# Side-chain preferences of an antibody Fv against Megamonas acylphosphatase

The target is acylphosphatase from Megamonas: MTDVKRYKAILTGRVQGVGLRFFTMENASKLGLTGWVKNMADGTVHLEVQGEDSVITEFVNIIKKGNFIINVETFDAEEIPVIEEEKAFIIRN

The starting Fv, numbered sequentially along each chain, is: VH: QVQLQQSGPRLVRPSQTLSLTCAISGDSVTNEDVFWSWIRQSPSRGLEWLGRTAYYKGWYNDYAVSVKSRITVNPDTSRNQFTLQLNSVTPEDTALYYCARSRARDKSGIGNALHYWGQGTLVTVSS VL: QSALTQPASVSGSPGQSITISCTGTSSDIGLGNSVNWYQQHPDKAPKVLLYEVSKRPSGVSSRFSGSKSGNTASLTISGLQAEDQADYHCSSLDVRDHIVFGGGTKLTVL

Co-folded model of the target and the binder:
């Protein structure tokens, strides 16, 4: 069996208003991961991501790398319980 | 208090480059908490956001898909201004052009709306 | 073609209430609290009327209120006055954090 895990994370840096939520959703969906990403009023971005642990590692490296516009300064993650029957990665409000 | 003063030619010929300048007073173009945008308005398309520049540990630009291949927004720190360049214009680019400032992040009590606008510049693209 | 749909015109008499709708998709209006409303008088730049769906900047009358349900945001003007005659524009952020506008609504005060 694959090793399915779930993480919550808090992202800081140039992370809001730069298309990070879309970048995150597209990469998570491409990798078959589920979860959500949300802008927070304090200027941070929160996300939860679920899937095979090695795939989550790849996803995290992609997000940390960002692109020319996106600058993730910190990525603070913590393992949380898996959620049953989550089917998509979505942008949450 | 923040004021945005626009300047630039009002008549541009087809296939040429439309260039406009937005001078900033009461703020710095390097303010890391804001975006500097260009918007245009025409009877046929209404208000249309074109793109922005912002500074955060370096410059970045972000452009509307509809104009991405033709647009450049350039900051100028020495003059505290930012410019719009729109290449290869056609009569469909005739519009009232505005510069504007918004916050770069969600903030309690302010949001990210375009709170400051320039006075507008009507640009006609015609032979 | 505007990303957000507004009625082209609405009208009302002084003292009445009117509502202007702004309909988008789950990817813009439905996505979050980034809905803004602008008032634009002739020959003037737009001015923020409401932000984050329903919040009023300092100096904007409480006659202006906003709401959102699903993919439709609404601006309500109560106690209509002659000075309310203007164009009204809604906007939101799309999933790329680009600003998208409605087509605009001309309000006529009869």
């Amino acid at each position: 069996m694959t090793d399915v895990k779930r993480y919550k994370a808090i992202l800081t840096g140039r992370v809001q208003g730069v298309g990070l939520r879309f970048f995150t959703m597209e990469n998570a969906s491409k990798l078959g991961l589920t979860g959500w990403v949300k802008n927070m009023a304090d200027g941070t971005v929160h996300l939860e991501v679920q899937g095979e642990d090695s795939v989550i590692t790849e996803f995290v490296n992609i997000i940390k790398k960002g692109n020319f516009i996106i600058n993730v300064e910190t990525f603070d993650a913590e393992e949380i319980p898996v959620i049953e029957e989550e089917k998509a990665f979505i942008i949450r409000n | 208090q923040v004021q945005l003063q626009q300047s630039g030619p009002r008549l541009v010929r087809p296939s040429q480059t439309l260039s406009l300048t937005c001078a900033i007073s009461g703020d710095s173009v390097t303010n890391e908490d804001v975006f500097w945008s260009w918007i245009r308005q025409s009877p046929s398309r209404g208000l249309e956001w074109l793109g922005r520049t912002a500074y955060y540990k370096g410059w970045y630009n972000d452009y509307a898909v509809s104009v991405k291949s033709r647009i450049t927004v350039n900051p100028d720190t020495s003059r505290n201004q930012f410019t719009l360049q729109l290449n290869s214009v056609t009569p469909e680019d005739t519009a009232l052009y505005y510069c504007a400032r918004s916050r770069a992040r969600d903030k309690s009590g302010i949001g990210n709306a375009l709170h400051y606008w320039g006075q507008g510049t009507l640009v006609t693209v015609s032979s | 073609q505007s990303a957000l749909t507004q009625p082209a015109s609405v009208s009302g008499s002084p003292g009445q209430s009117i509502t202007i709708s702004c309909t988008g998709t789950s990817s813009d209006i439905g996505l979050g609290n980034s809905v803004n409303w602008y008032q634009q008088h002739p020959d003037k730049a737009p001015k923020v009327l409401l932000y984050e769906v329903s919040k009023r900047p300092s100096g904007v009358s409480s006659r202006f209120s906003g709401s959102k349900s699903g993919n439709t945001a609404s601006l309500t003007i109560s106690g209509l006055q002659a000075e309310d005659q203007a164009d009204y524009h809604c906007s939101s952020l799309d999933v790329r954090d680009h600003i998208v506008f409605g087509g605009g609504t001309k309000l006529t005060v009869l």

All structures and binding changes described here are computational predictions, not experimental observations.

## CDR-L3 and the heavy-chain loops

The first variant swaps light-chain glycine 32 to lysine and aspartate 97 to serine, and is predicted to perform far worse than its parent, the best design so far. In the parent, Asp97 lies against target Gly17 and Gly19, hydrogen-bonds to the backbone from Gly17 through Gly19, and forms a salt bridge with target Arg21, while Gly32 only grazes target Asn93. The variant cannot be placed reliably. Losing the carboxylate is a plausible cause, although the lysine may also contribute.

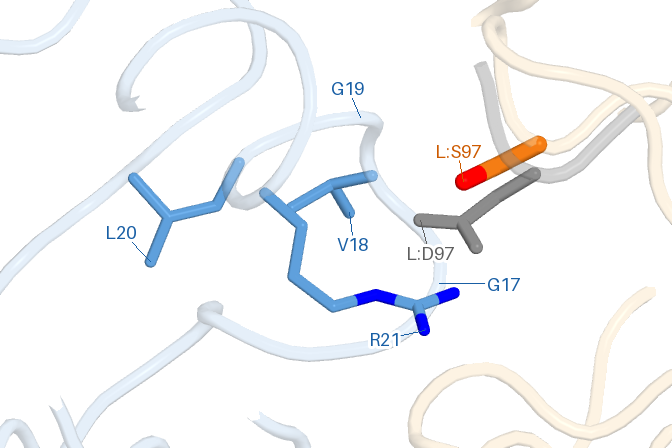
Light-chain aspartate 97 (gray) to serine (orange), overlaid on the parent's pose beside target Gly17 to Arg21 (blue). Dashes in these pictures mark polar contacts in a single prediction; some don't hold up in repeat predictions, and the text doesn't count them.

Computed against the parent, heavy-chain aspartate 106 to threonine is flat for binding. A hydrogen bond from this residue's backbone to target Gln16 disappears, as does the contact of heavy-chain Phe35 with target Gly17, so neither seems essential. The parent is retained.

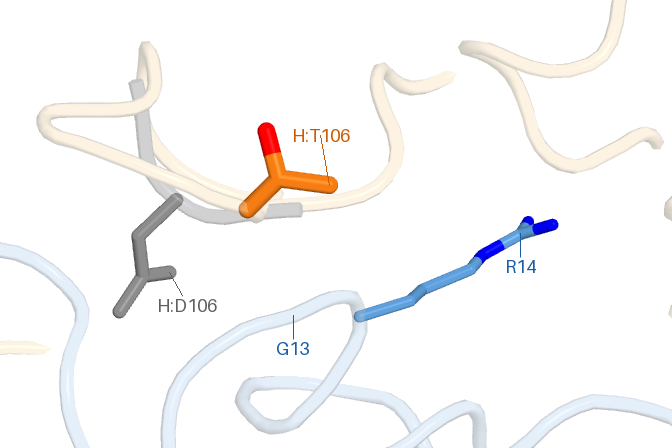
Heavy-chain aspartate 106 to threonine, with target Gly13 and Arg14.

Under heavy-chain tyrosine 60 to isoleucine, predicted affinity hardly moves. The tyrosine rests against target Arg14, Val18 and Ile69, whereas isoleucine meets Phe68 and Ile69, perhaps exchanging one hydrophobic contact for another. Tyr60 stays.

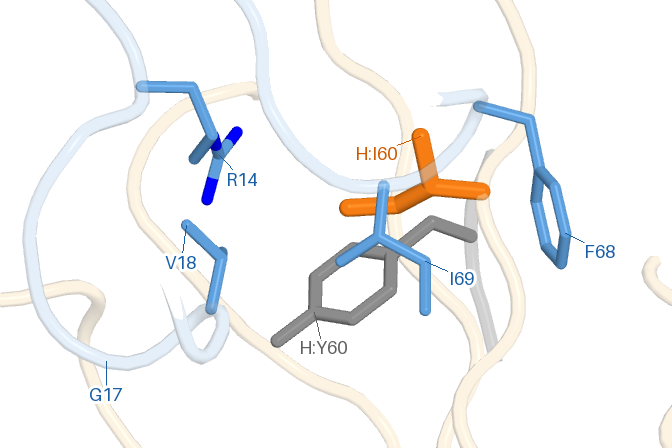
Heavy-chain tyrosine 60 to isoleucine, with target Arg14, Val18, Phe68 and Ile69.

Swapping heavy-chain phenylalanine 35 to valine together with light-chain aspartate 97 to histidine is expected to weaken binding. Both original residues touch target Gly17, and without them no dependable pose emerges. Histidine cannot supply the negative charge that pairs with target Arg21, but its effect is inseparable from that of the valine.

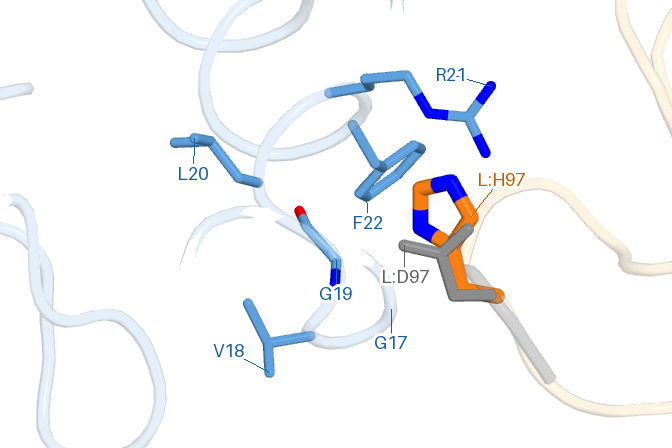
Light-chain aspartate 97 to histidine, overlaid on the parent's pose beside target Gly17 to Phe22.

## CDR-H3 and light-chain position 97

For predicted binding, heavy-chain alanine 104 to valine is strongly beneficial, and this variant becomes the parent. Alanine only brushes target Gln16 and Gly17, whereas valine settles against target Arg14 and the pose shifts. Heavy-chain Phe35 moves from target Gly17 to Ile69, heavy-chain Tyr56 transfers its hydrogen bond from target Glu73 to Asn71, and heavy-chain Arg52 loses its bond to Gly17. The added nonpolar bulk probably seats the heavy chain better around Arg14.

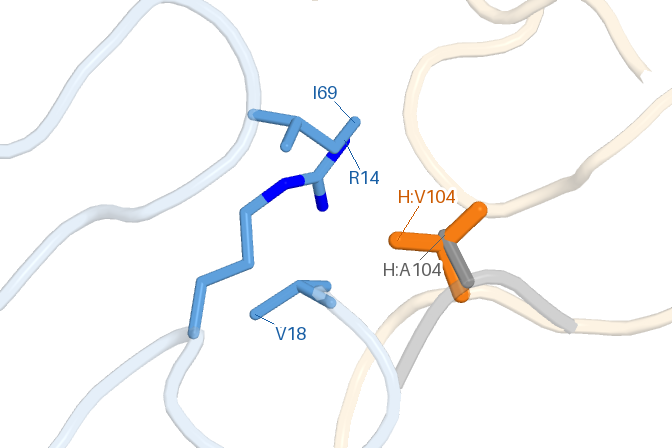
Heavy-chain alanine 104 to valine in the variant's pose, with target Arg14, Val18 and Ile69.

For heavy-chain aspartate 106 to proline with light-chain aspartate 97 to histidine, the computed result is much weaker binding. Asp106 now makes only glancing contacts, while Asp97 retains its full network, so the histidine is the likelier cause. Proline could also distort CDR-H3, and there is no reliable structure to consult.

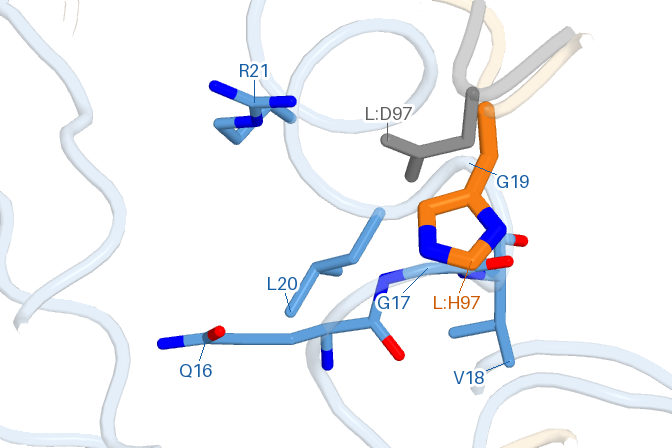
Light-chain aspartate 97 to histidine, overlaid on the parent's pose beside target Gln16 to Arg21.

The heavy-chain valine 104 to glutamate variant is predicted to perform far worse than the parent. Although glutamate could in principle pair with target Arg14, it merely skims that residue and its neighbours, and light-chain Leu31 loses contact with target Ile91. The site appears to reward nonpolar packing over complementary charge.

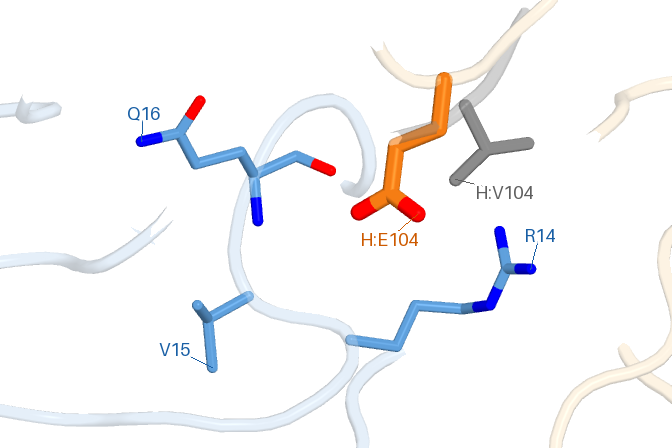
Heavy-chain valine 104 to glutamate, with target Arg14, Val15 and Gln16.

Computed alone, light-chain aspartate 97 to tyrosine is strongly negative for binding and leaves the pose uncertain. This swap isolates the position. A small carboxylate suits the backbone amides of the target's Gly17 to Gly19 loop and the charge of Arg21, and a bulky neutral ring presumably satisfies neither.

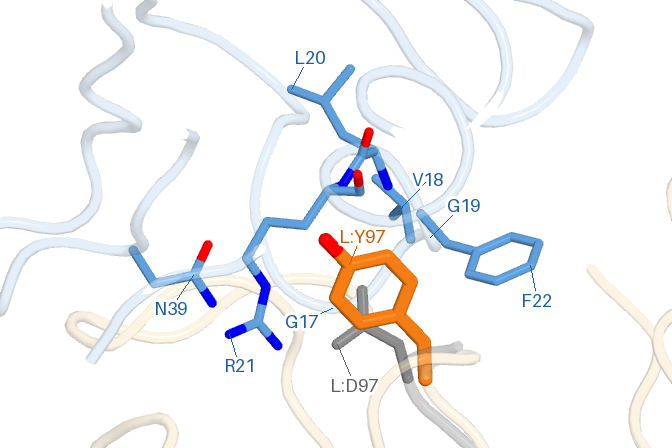
Light-chain aspartate 97 to tyrosine, overlaid on the parent's pose beside target Gly17 to Phe22 and Asn39.

Under heavy-chain aspartate 106 to arginine, modelled affinity is essentially unchanged. The longer side chain replaces marginal contacts with a hydrogen bond to the backbone of target Ala41, and heavy-chain Tyr56 gains contact with target Phe68. The position tolerates charge reversal, but the extra contacts bring no evident benefit and the swap is not kept.

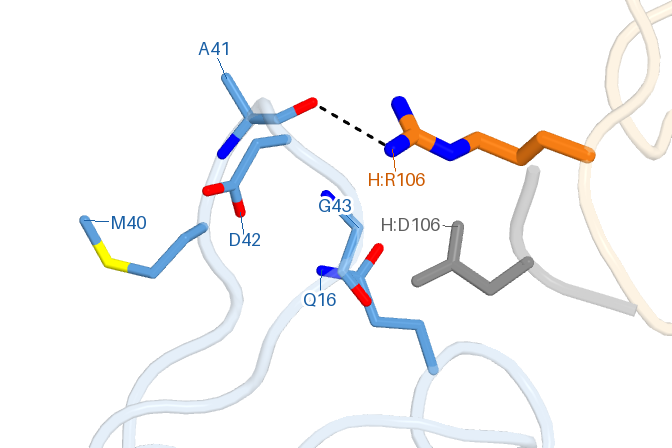
Heavy-chain aspartate 106 to arginine, with target Gln16 and Met40 to Gly43.

Combining heavy-chain arginine 105 to lysine with light-chain aspartate 97 to glutamate is expected to make binding much weaker. Lysine gives up faint contacts with target Arg14 and Glu73. Glutamate keeps the salt bridge to target Arg21 and still touches Gly17 and Gly19, but loses the backbone hydrogen bonds. This suggests that charge is insufficient without aspartate's shorter reach, though the lysine may share responsibility.

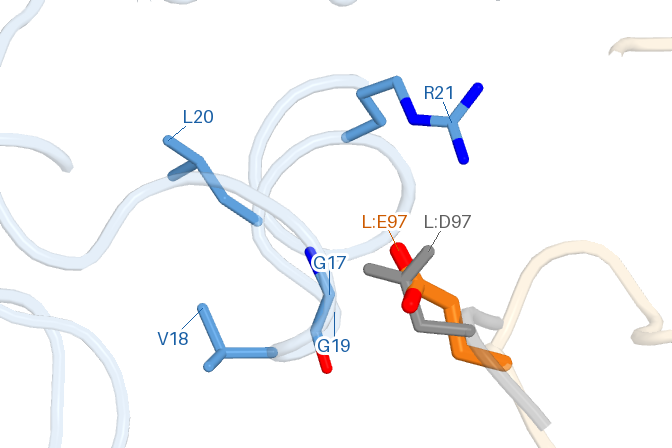
Light-chain aspartate 97 to glutamate, with target Gly17 to Arg21.

## The light-chain loops and CDR-H2

Light-chain leucine 31 to isoleucine and valine 95 to glutamate are together beneficial for predicted binding, and both pass into the parent. Ile31 preserves the contact with target Ile91 and adds a hydrogen bond from its own backbone to target Arg21. Glu95 also stays against Ile91 but loses valine's contact with target Phe22. The new bond may outweigh that loss, but neither swap can be credited separately.

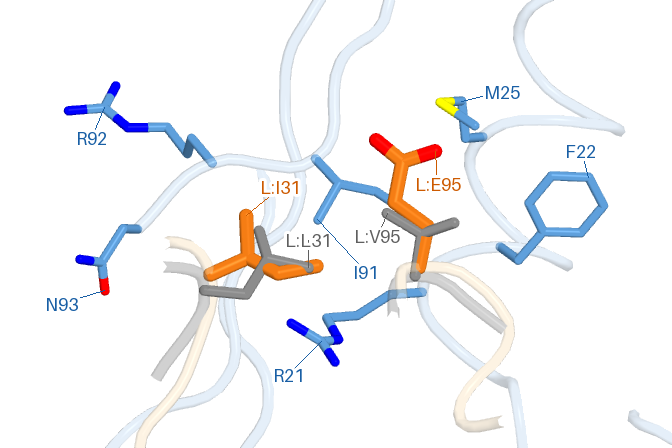
Light-chain leucine 31 to isoleucine and valine 95 to glutamate, with target Arg21, Phe22, Met25 and Ile91.

For heavy-chain tyrosine 56 to phenylalanine, computed binding is about the same, and tyrosine remains. The ring still lies against target Arg14, Phe68 and Asn71, while the hydrogen bond to Asn71 and the contact with Ile69 are lost. The hydroxyl therefore seems to contribute little.

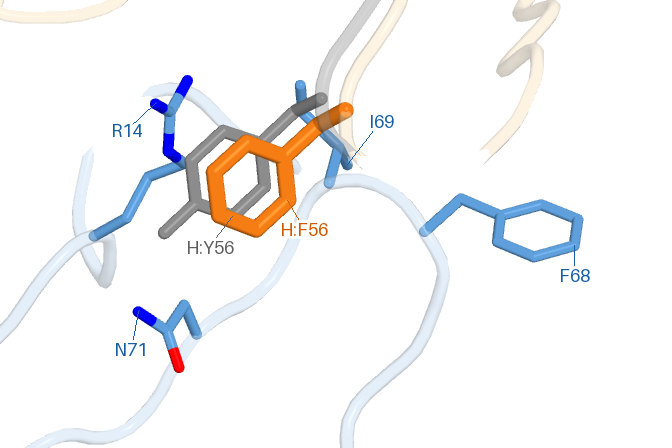
Heavy-chain tyrosine 56 to phenylalanine, with target Arg14, Phe68, Ile69 and Asn71.

The light-chain aspartate 94 to tyrosine variant is predicted to perform far worse than the parent. Asp94 scarcely reaches target Arg21 and tyrosine makes no stable contact, yet the pose shifts and light-chain Glu95 leaves target Ile91. An indirect effect on the shape of CDR-L3 is possible.

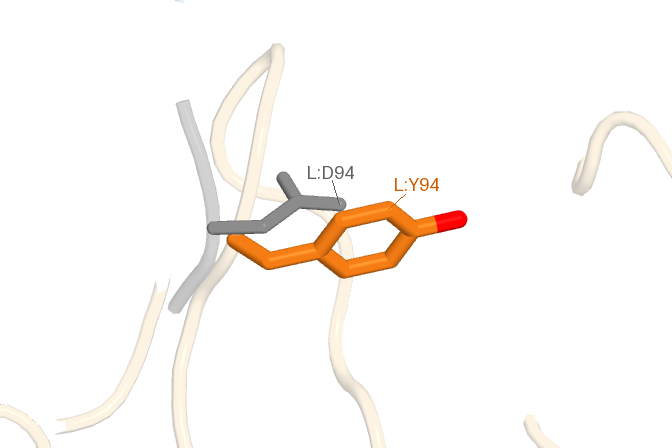
Light-chain aspartate 94 to tyrosine, with no target residue near enough to draw.

Computed against the parent, light-chain glutamate 95 to tyrosine is positive for binding and is carried forward. Where glutamate touches only target Ile91, tyrosine spans Phe22, Met25 and Ile91, and light-chain Asn33 gains a hydrogen bond to target Arg21. An aromatic ring plausibly covers this hydrophobic patch better than a carboxylate, which is costly to remove from water.

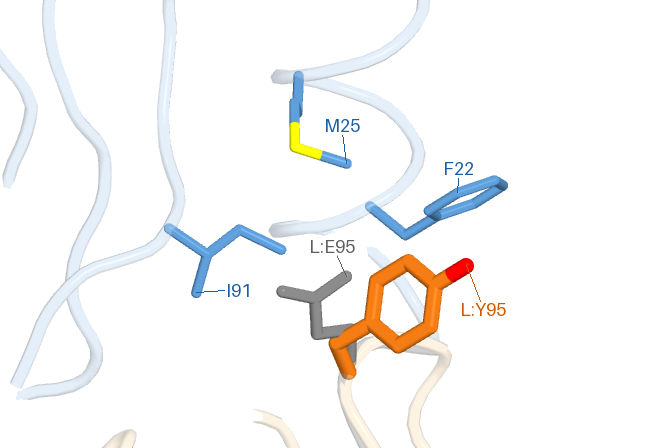
Light-chain glutamate 95 to tyrosine, with target Phe22, Met25 and Ile91.

Under heavy-chain tyrosine 56 to phenylalanine in this new parent, predicted affinity stays level. The ring keeps its contacts with target Arg14, Phe68, Ile69 and Asn71, giving up only the hydrogen bond to Asn71. That bond again looks dispensable, and the parent is unchanged.

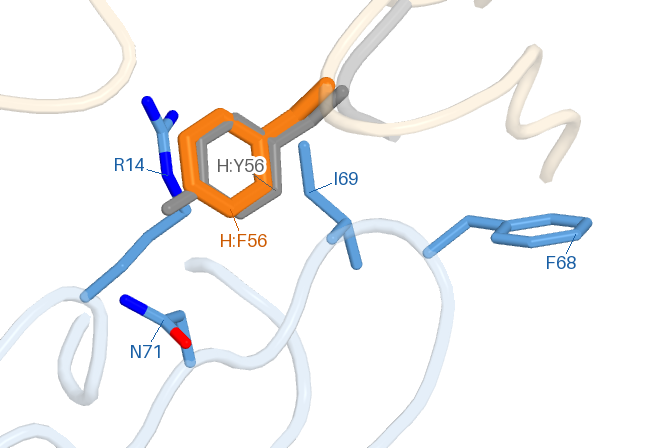
Heavy-chain tyrosine 56 to phenylalanine, beside target Arg14, Phe68, Ile69 and Asn71.

Swapping heavy-chain glycine 58 to alanine and tyrosine 60 to proline is expected to weaken binding. Both new residues press against target Phe68, and Pro60 keeps the contact with Ile69. However, heavy-chain Tyr56 loses target Ile69 and light-chain Tyr95 loses target Ile91. Either swap could restrict the CDR-H2 backbone in a way that offsets the local gains.

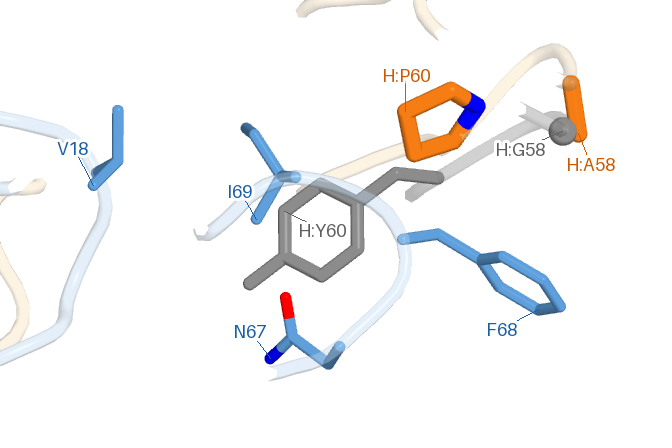
Heavy-chain glycine 58 to alanine and tyrosine 60 to proline, with target Val18 and Asn67 to Ile69.

For predicted binding, light-chain aspartate 94 to serine is strongly detrimental. Both residues only graze target Arg21, so direct contacts do not explain the result. Elsewhere, light-chain Ile31 loses its bond to Arg21, and heavy-chain Phe35 and Tyr56 lose target Ile69 and Phe68, respectively. Since small and large replacements both fare badly, the carboxylate may help organize the binding site.

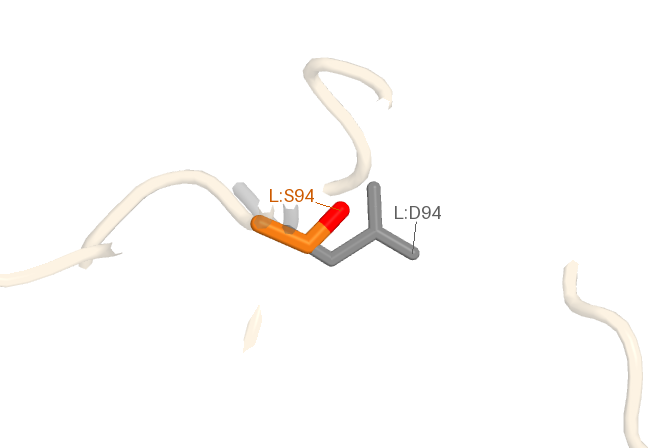
Light-chain aspartate 94 to serine, with no target residue near enough to draw.

For heavy-chain tyrosine 56 to isoleucine, computed binding is much weaker. Isoleucine keeps target Arg14 and Ile69 but no longer reaches Phe68 or Asn71, and the backbone of heavy-chain Glu32 loses its hydrogen bond to Arg14. Given the tolerance for phenylalanine, a broad aromatic face appears to matter more than hydrophobicity alone.

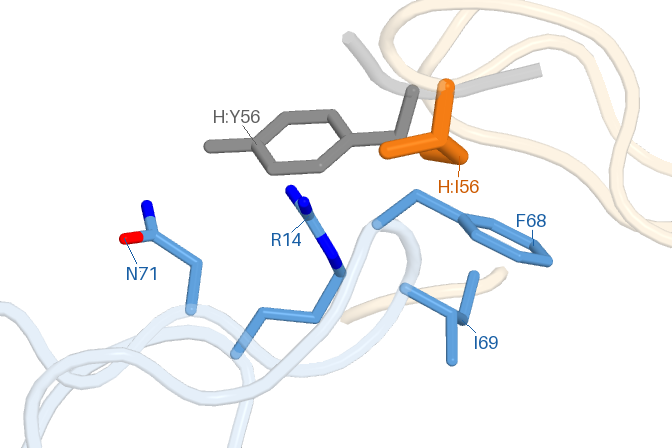
Heavy-chain tyrosine 56 to isoleucine, with target Arg14, Phe68, Ile69 and Asn71.

## The interface as a whole

The best design carries heavy-chain Val104 and light-chain Ile31 and Tyr95, and is predicted to bind far better than the start, with a confidently modelled interface: VH: QVQLQQSGPRLVRPSQTLSLTCAISGDSVTNEDVFWSWIRQSPSRGLEWLGRTAYYKGWYNDYAVSVKSRITVNPDTSRNQFTLQLNSVTPEDTALYYCARSRVRDKSGIGNALHYWGQGTLVTVSS VL: QSALTQPASVSGSPGQSITISCTGTSSDIGIGNSVNWYQQHPDKAPKVLLYEVSKRPSGVSSRFSGSKSGNTASLTISGLQAEDQADYHCSSLDYRDHIVFGGGTKLTVL

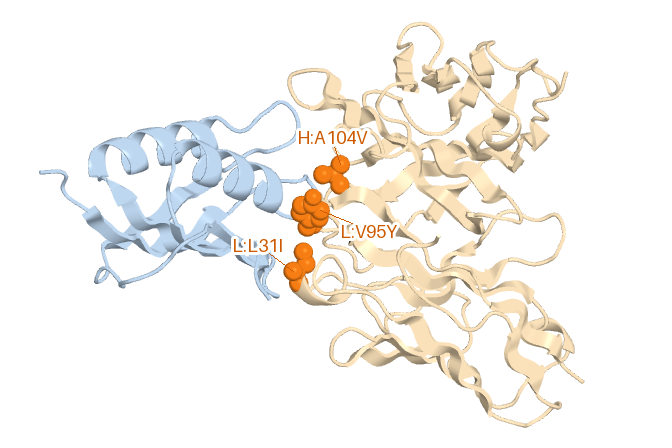
The final complex, with the target pale blue, the binder pale orange and side chains that differ from the start as orange spheres.

On the light chain, the predictions favor aspartate at 97, where it engages both the target's glycine-rich loop and Arg21, and aspartate at 94 despite its minimal contact. They prefer tyrosine to glutamate at 95, facing target Phe22, Met25 and Ile91. Light-chain Ile31 fits beside that patch, although its individual contribution is unresolved.

On the heavy chain, they favor nonpolar valine at 104 against target Arg14, and an aromatic ring at 56 against target Arg14, Phe68, Ile69 and Asn71. Heavy-chain position 106 accepts threonine or arginine, and position 60 accepts isoleucine in the starting design. The predictions argue against replacing either light-chain aspartate, placing glutamate at heavy-chain 104, removing the ring at heavy-chain 56, or combining Ala58 with Pro60 in CDR-H2.